A binder for this site on the DUF2188 domain-containing protein from Fictibacillus faced a mixed chemical problem: nonpolar side chains lay among acidic and basic ones, across both strands and loops. Covering such a surface displaces water from charged groups as well as greasy ones. The binder examined here was a 121-residue nanobody (VHH). All structures and effects on binding were a prediction model's estimates, presumably reasonable but never measured.

Target sequence: MNDYSVVPDKGVNGWIVKIQDVAPTESYPSRAEAIAEAERMAKEDSPSRVLVYDTKLEIEEEKSF

Starting binder: QVQLVESGGALVQPGGSLRLSCAASGFTSSFSVTRWYRQAPGKEREWVAGIISDGDYTKYEDSVKGRFTISRDDARNTVYLQMNSLKPEDTAVYYCAKSNIISGRKAPDYWGQGTQVTVSS

Predicted starting complex, target first:
Amino acid sequence: MNDYSVVPDKGVNGWIVKIQDVAPTESYPSRAEAIAEAERMAKEDSPSRVLVYDTKLEIEEEKSF
Amino acid sequence: QVQLVESGGALVQPGGSLRLSCAASGFTSSFSVTRWYRQAPGKEREWVAGIISDGDYTKYEDSVKGRFTISRDDARNTVYLQMNSLKPEDTAVYYCAKSNIISGRKAPDYWGQGTQVTVSS
Repeated sequence: MNDYSVVPDKGVNGWIVKIQDVAPTESYPSRAEAIAEAERMAKEDSPSRVLVYDTKLEIEEEKSF
Repeated sequence: QVQLVESGGALVQPGGSLRLSCAASGFTSSFSVTRWYRQAPGKEREWVAGIISDGDYTKYEDSVKGRFTISRDDARNTVYLQMNSLKPEDTAVYYCAKSNIISGRKAPDYWGQGTQVTVSS
């Protein structure tokens, strides 16, 4: 099962999608955009999960595909 | 097995400084999240600061901003909390918590035993 983690990114004041072992780190201007991209990738890579973090780095949402 | 060990807590006078360490072993993930919490007697545990293992993001609770700095040493698998300008209100047991992103259920997944910080004249 592959995890797609949506986390904040200080360097560009945005959000990134982190993938275990393969880390294409693209920055998105909003969390909603990062979530949308994470879900797109997760749907094509089933079974998978999207884990959404808040700004305190606590998990806010988990969605399986 | 995953293990977290906090160290560095001590008795200091107001205005003093301490550096806490959170040494981790047994983690297999290349990506993880570490947070510091504290709990004073008779109070609920409160979030203090967080850092991502890849190093670009840190966040602090408002009352510690400018006084506390979270950092990491990946070679030692250790996260630090540098505490400056300490106040009596900072007196608490400090805990580190680390999430294994691979298993990323509810944060935090793993906790240390805590280290006591006492700020008193």

Numbering ran sequentially along each chain, not by an antibody scheme. Each mutant was made from the template, meaning the best design up to that point, and all substitutions were in the binder.

The first mutant combined R35→Y in CDR1 with S103→G in CDR3. R35 had lain against target L57 and E58 and hydrogen-bonded to the L57 backbone, while S103 grazed target D3. Carrying both, the binder was predicted to bind worse than the template. No reliable complex emerged. A rigid, neutral ring may have been a poor replacement for a flexible cation beside glutamate, although the glycine could also have contributed.

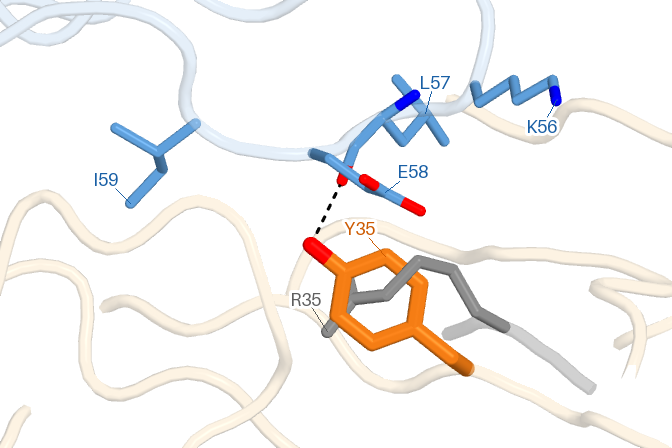
R35→Y beside target K56, L57, E58 and I59, with the old side chain gray, the new one orange and target residues blue. The close-ups each come from a single predicted structure, whose polar contacts are dashed; a bond that most other predictions lack is treated as absent in the text.

F31→V and I52→Y altered two neighbors of target V7: F31 in CDR1 also touched target K18, and I52 in CDR2 touched target L57. Swapping in the pair was expected to leave a weaker binder. Its placement was uncertain, but shrinking one nonpolar side chain while enlarging the other plausibly spoiled the fit around V7.

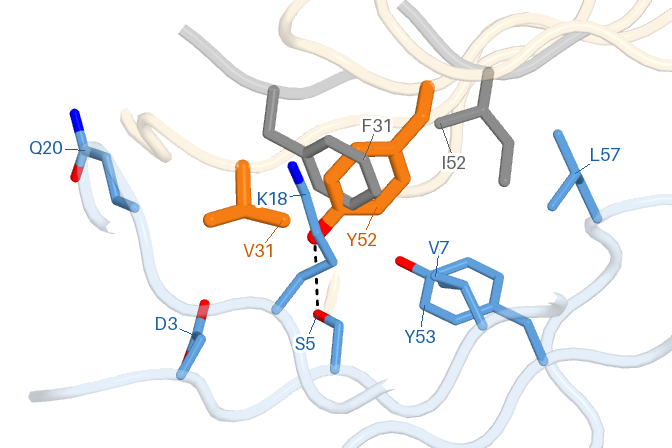
I52→Y and F31→V near target V7, K18, Y53 and L57.

Next came Y57→I in CDR2 and S99→L in CDR3. Y57 had rested on target P8 and hydrogen-bonded to the T55 backbone, whereas S99 had no lasting contact. Computationally, this mutant bound favorably compared with the template and replaced it. I57 lay along target P8, D9 and K10, and L99 reached target Y53 and I59. Binder K59 also gained contact with target P8 and the D9 backbone. Added nonpolar burial and a closer fit to that loop probably outweighed the lost hydrogen bond, though neither substitution was tested alone.

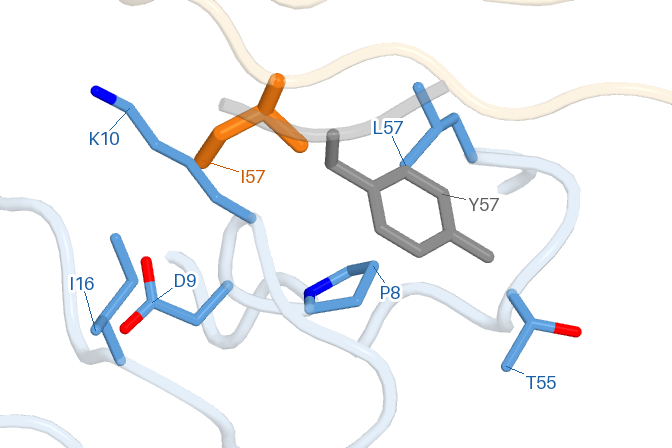
Y57→I among target P8, D9, K10 and T55.

V33→A and D54→T changed a valine that touched target Y53 and L57 and an aspartate that formed a salt bridge with target K18. The binder bearing them was modelled as engaging the target far less tightly than the template did. It had no dependable pose, and lost nonpolar contact, lost charge pairing or both could have been responsible.

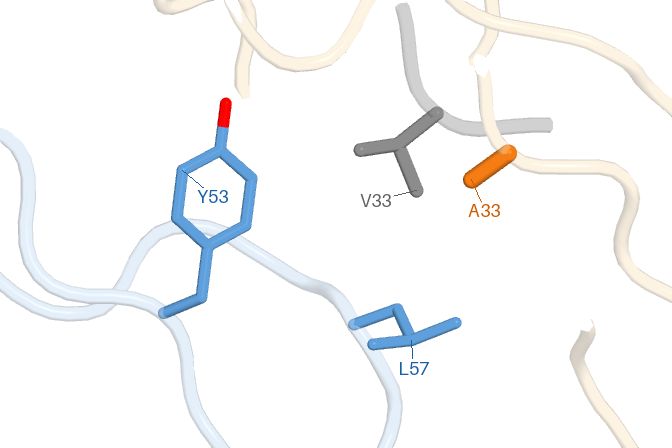
V33→A beside target Y53 and L57.

S30→R was paired with R105→Q. S30 had only brushed target Q20 and D21, and R105 used its backbone to hydrogen-bond to target R49. With these substitutions, the binder was predicted to bind like the template, which was kept. R30 found no stable partner, while Q105 preserved the hydrogen bond, presumably because that bond needed no particular side chain.

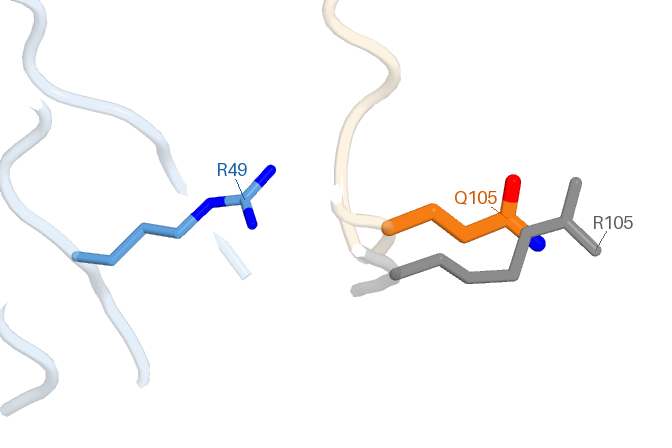
R105→Q beside target R49.

I51→M and I57→D both lay in CDR2, where I51 grazed target L57 and binder I57 covered target P8 to K10. Introducing them was expected to give a much weaker binder, and no trustworthy complex was obtained. Aspartate would have removed nonpolar surface from target P8 and brought a like charge near D9, a plausible but unisolated cause.

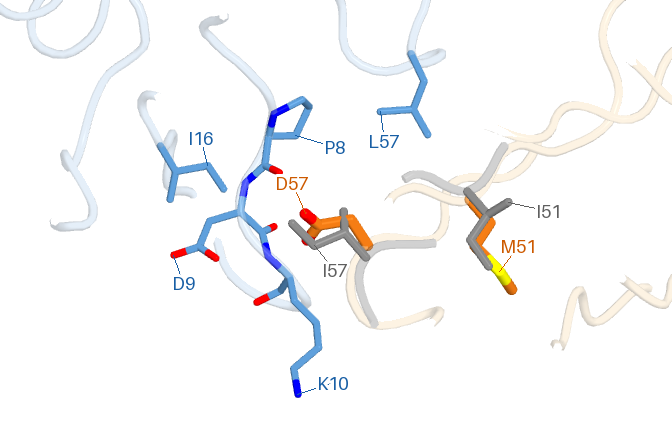
I57→D and I51→M near target P8, D9, K10 and L57.

I57→L and I101→L exchanged two isoleucines for their isomer, one on target P8 to K10 and the other on target L51. Computationally, this mutant bound very unfavorably compared with the template and could not be placed with confidence. Because size and polarity were conserved, branching probably mattered at one or both positions.

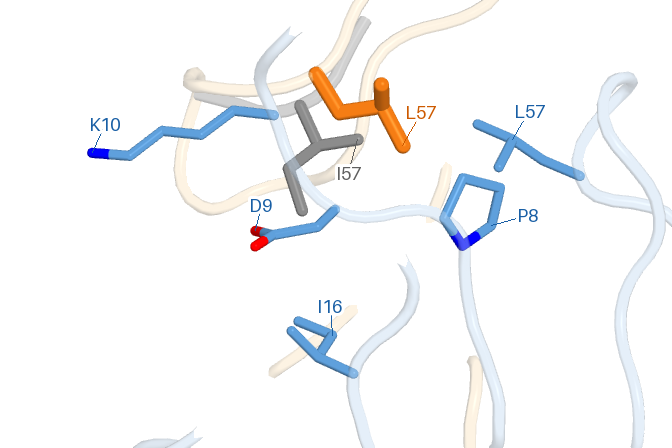
I57→L beside target P8, D9 and K10.

K59→Y accompanied I101→W. K59 had touched target P8 and L57 and hydrogen-bonded to the D9 backbone, and I101 contacted target L51. The resulting binder was predicted to engage far less tightly than the template. Its pose was unresolved. Two aromatic rings may have crowded the interface, and tyrosine may have been unable to reproduce the lysine's hydrogen bond.

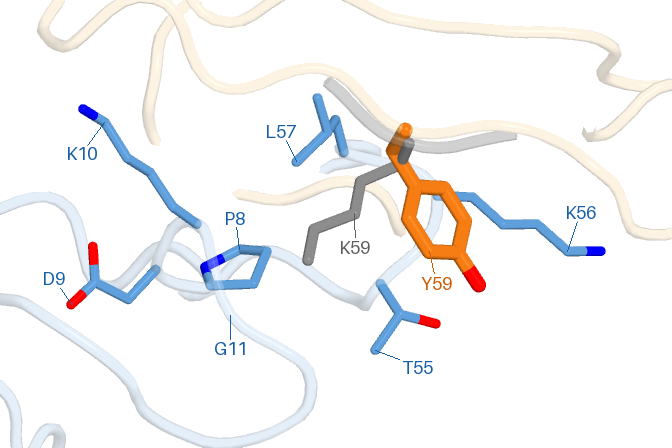
K59→Y, overlaid on the template's pose, near target P8, D9, G11 and L57.

F31→E and I102→Y followed. In this template F31 lay against target S5, K18 and Y53, while I102 scarcely reached target R49. Carrying the pair, the binder was predicted to bind better and became the template. Y102 spread over target D3, S5, K18, I19 and Q20 and made a backbone hydrogen bond to R49, whereas E31 only skimmed target Q20. The backbone of binder I101 gained hydrogen bonds to target S5 and Y53. This broader CDR3 contact may have offset losses elsewhere, including the hydrogen bond from binder R35.

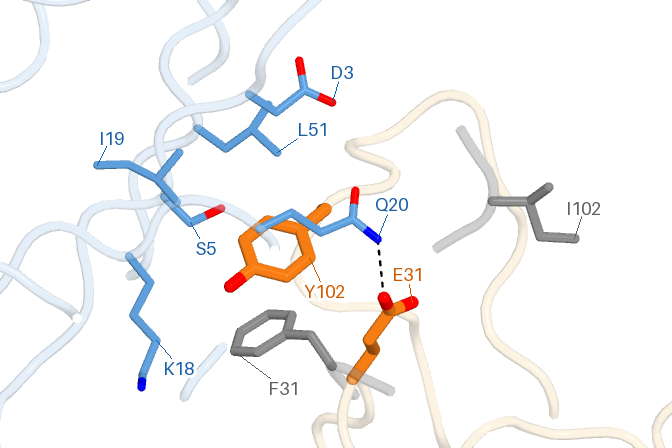
I102→Y and F31→E near target D3, S5, K18 and Q20, with the earlier binder overlaid on the mutant's pose.

I101→T and G104→Y were both in CDR3. Besides its backbone bonds, I101 now contacted target V7, K18 and Y53, and G104 lightly touched target R49, L51, I59 and E62. Swapping them in was expected to leave a far weaker binder. No convincing pose remained. Threonine offered less nonpolar surface, and tyrosine may have disrupted a loop shape that glycine allowed.

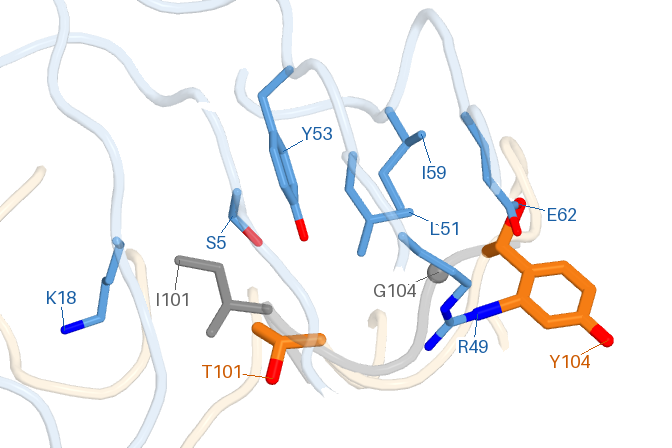
I101→T and G104→Y among target K18, R49, L51, Y53 and I59.

I51→F was combined with I57→L. I51 still grazed target L57, and binder I57 rested on target D9 and K10. Computationally, this mutant compared very unfavorably with the template and lacked a reliable pose. The recurrence of leucine at binder position 57 cast suspicion on it, although the bulky phenylalanine could itself have distorted CDR2.

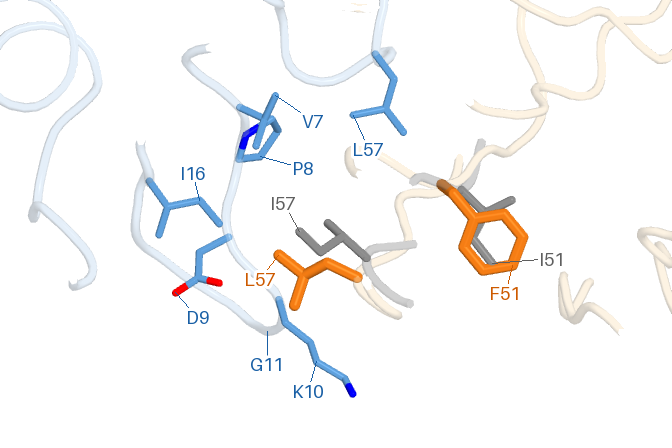
I57→L and I51→F, overlaid on the template's pose, near target P8, D9, K10 and L57.

I101→L was then paired with R105→G. I101 lay on target V7, K18 and Y53, while R105 touched target I59 and hydrogen-bonded to E60 and E62. The binder bearing both was modelled as engaging about as tightly as the template, which stayed. L101 kept both backbone bonds and contacted target S5, K18 and Y53; G105 made only glancing contacts. This tolerance suggested that I57→L had caused the earlier double-leucine loss, though the templates differed.

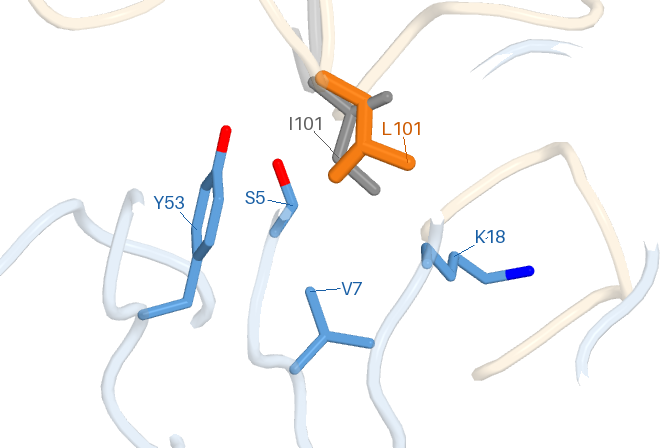
I101→L beside target S5, V7, K18 and Y53.

D54→S and N100→L replaced the salt-bridge partner of target K18 and an asparagine that hardly met target Y53. With these, the binder was predicted to bind far worse than the template, and its position was undetermined. Like threonine, serine could not pair charges with lysine, a likely cost, but an effect of the leucine on CDR3 remained possible.

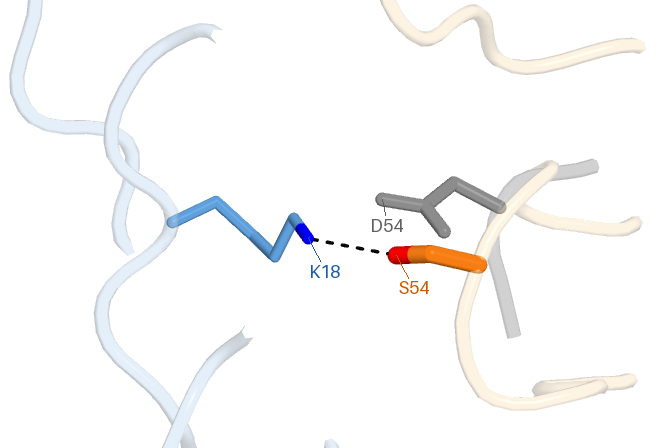
D54→S beside target K18.

I57→M and I101→F altered the contacts with target D9 and K10 and with target V7, K18 and Y53, respectively. The exchange was expected to leave a much weaker binder. No credible complex formed. Both new residues were nonpolar, so shape or bulk seemed a likelier cause than polarity.

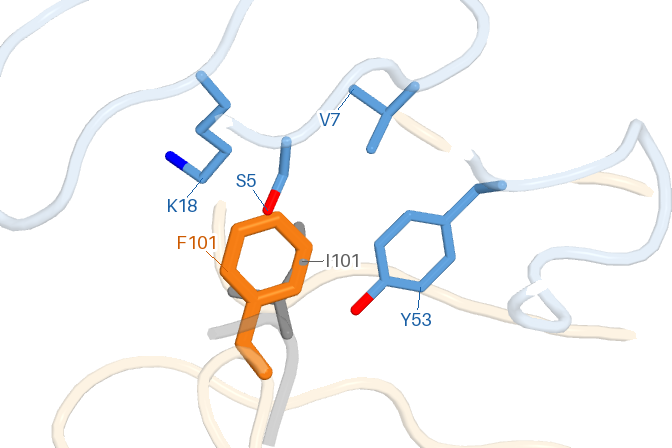
I101→F beside target S5, V7, K18 and Y53.

D56→E came with K59→W. D56 had brushed target K10, whereas K59 touched target P8 and L57 and hydrogen-bonded to the backbones of D9 and G11. Computationally, the mutant bound much less favorably than the template, with no settled pose. Loss of the lysine was the more plausible cause, since an indole could hardly serve two backbone carbonyls as an ammonium group can.

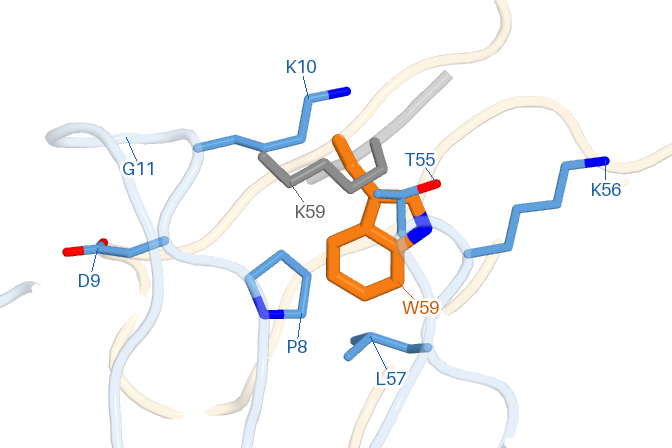
K59→W among target P8, D9, G11 and L57.

G55→L was combined with Y102→I, a return to the starting residue. G55 had grazed target K10, and Y102 covered target D3, S5 and K18 to Q20. The binder bearing them was predicted to engage more tightly and became the template. L55 settled against target K18 and P24, while I102 kept only the backbone bond to target R49. Binder L99 regained target I59, and binder I101 shifted to target L51, giving up its bonds to S5 and Y53. New CDR2 packing and a rearranged CDR3 apparently more than covered the tyrosine's lost contacts.

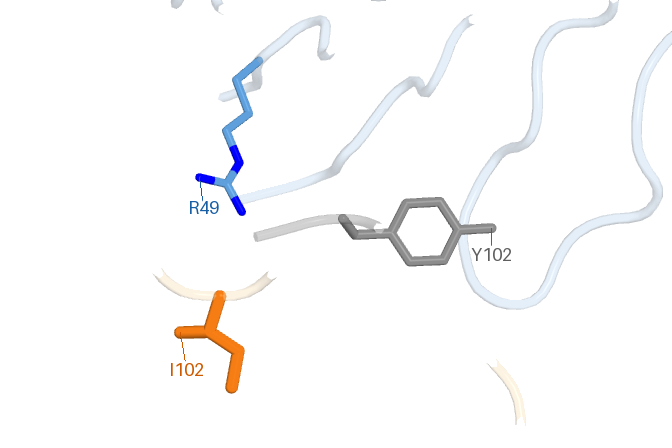
Y102→I beside target R49, with the earlier binder overlaid on the mutant's pose.

R35→K and R105→N replaced two arginines. R35 touched target L57 and E58 and again bonded to the L57 backbone; R105 ran along target I59 to E62, hydrogen-bonding to E60 and E62. Carrying both, the binder was predicted to bind worse than the template. K35 reproduced the arginine's contacts, but N105 only skimmed target I59. That loss may have mattered, although glutamine and glycine had been tolerated at 105 in earlier templates, where the arginine's contacts were less extensive.

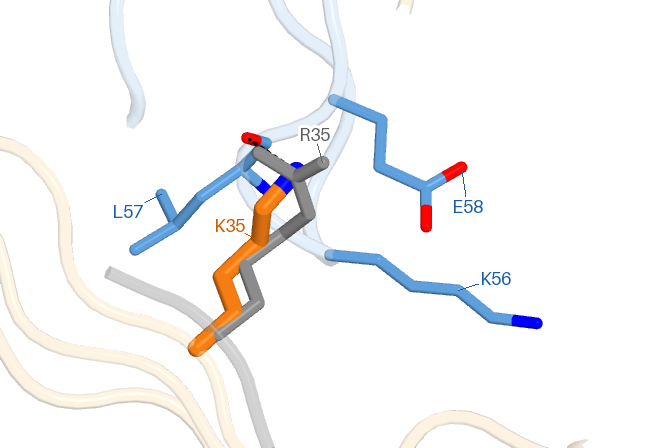
R35→K beside target K56, L57 and E58.

G50→W and D54→W changed a glycine in slight contact with target L57 and the aspartate paired with target K18. Swapping in both tryptophans was expected to leave a far weaker binder. The complex could not be modelled with confidence, and crowding probably compounded the loss of the salt bridge.

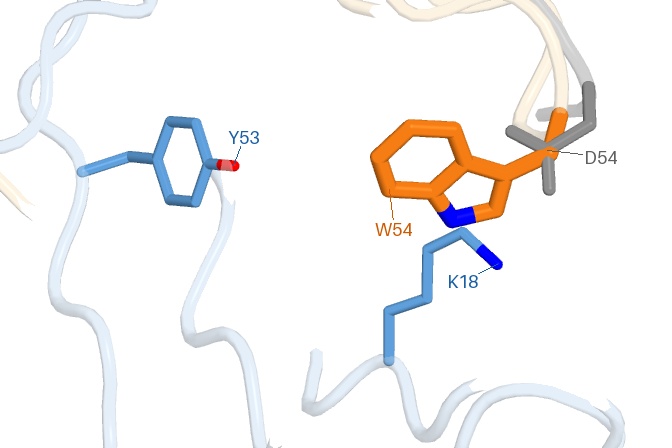
D54→W, overlaid on the template's pose, near target K18 and Y53.

The best design overall carried F31→E, G55→L, Y57→I and S99→L. It was predicted to bind far better than the start, with moderate confidence in its interface.

Final binder: QVQLVESGGALVQPGGSLRLSCAASGFTSSESVTRWYRQAPGKEREWVAGIISDLDITKYEDSVKGRFTISRDDARNTVYLQMNSLKPEDTAVYYCAKLNIISGRKAPDYWGQGTQVTVSS

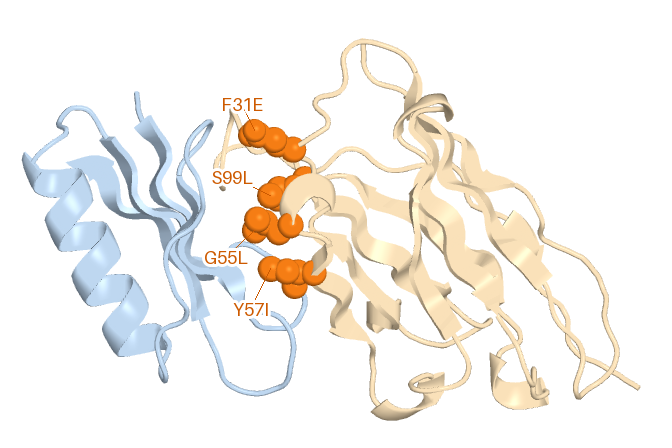
The final complex, with the target pale blue, the binder pale orange and side chains that differ from the start as orange spheres.

Taken together, the predictions favored a binder that surrounded target L57 with V33, R35, I52 and K59, while framework Y37 and W47 hydrogen-bonded to target E58 and the K56 backbone. Target K18 was met by acidic residues at binder positions 54 and 31, with leucine at 55 alongside. The target stretch from P8 to G11 was best served by isoleucine at 57 and lysine at 59. In CDR3, medium-sized aliphatic residues at 99 and 101 covered target Y53, I59 and L51, the backbones of 101 and 102 bonded to target R49, and R105 followed target I59 to E62, although that arginine had been dispensable in earlier templates.

The predictions disfavored mutants that removed the charge at binder position 54, put aspartate, leucine or methionine at 57, or placed aromatic rings at 35, 50, 51, 52, 59, 101 or 104. Because substitutions always came in pairs, these preferences were inferences, best supported where they recurred: aspartate at 54, isoleucine at 57, lysine at 59 and an aliphatic side chain at 101.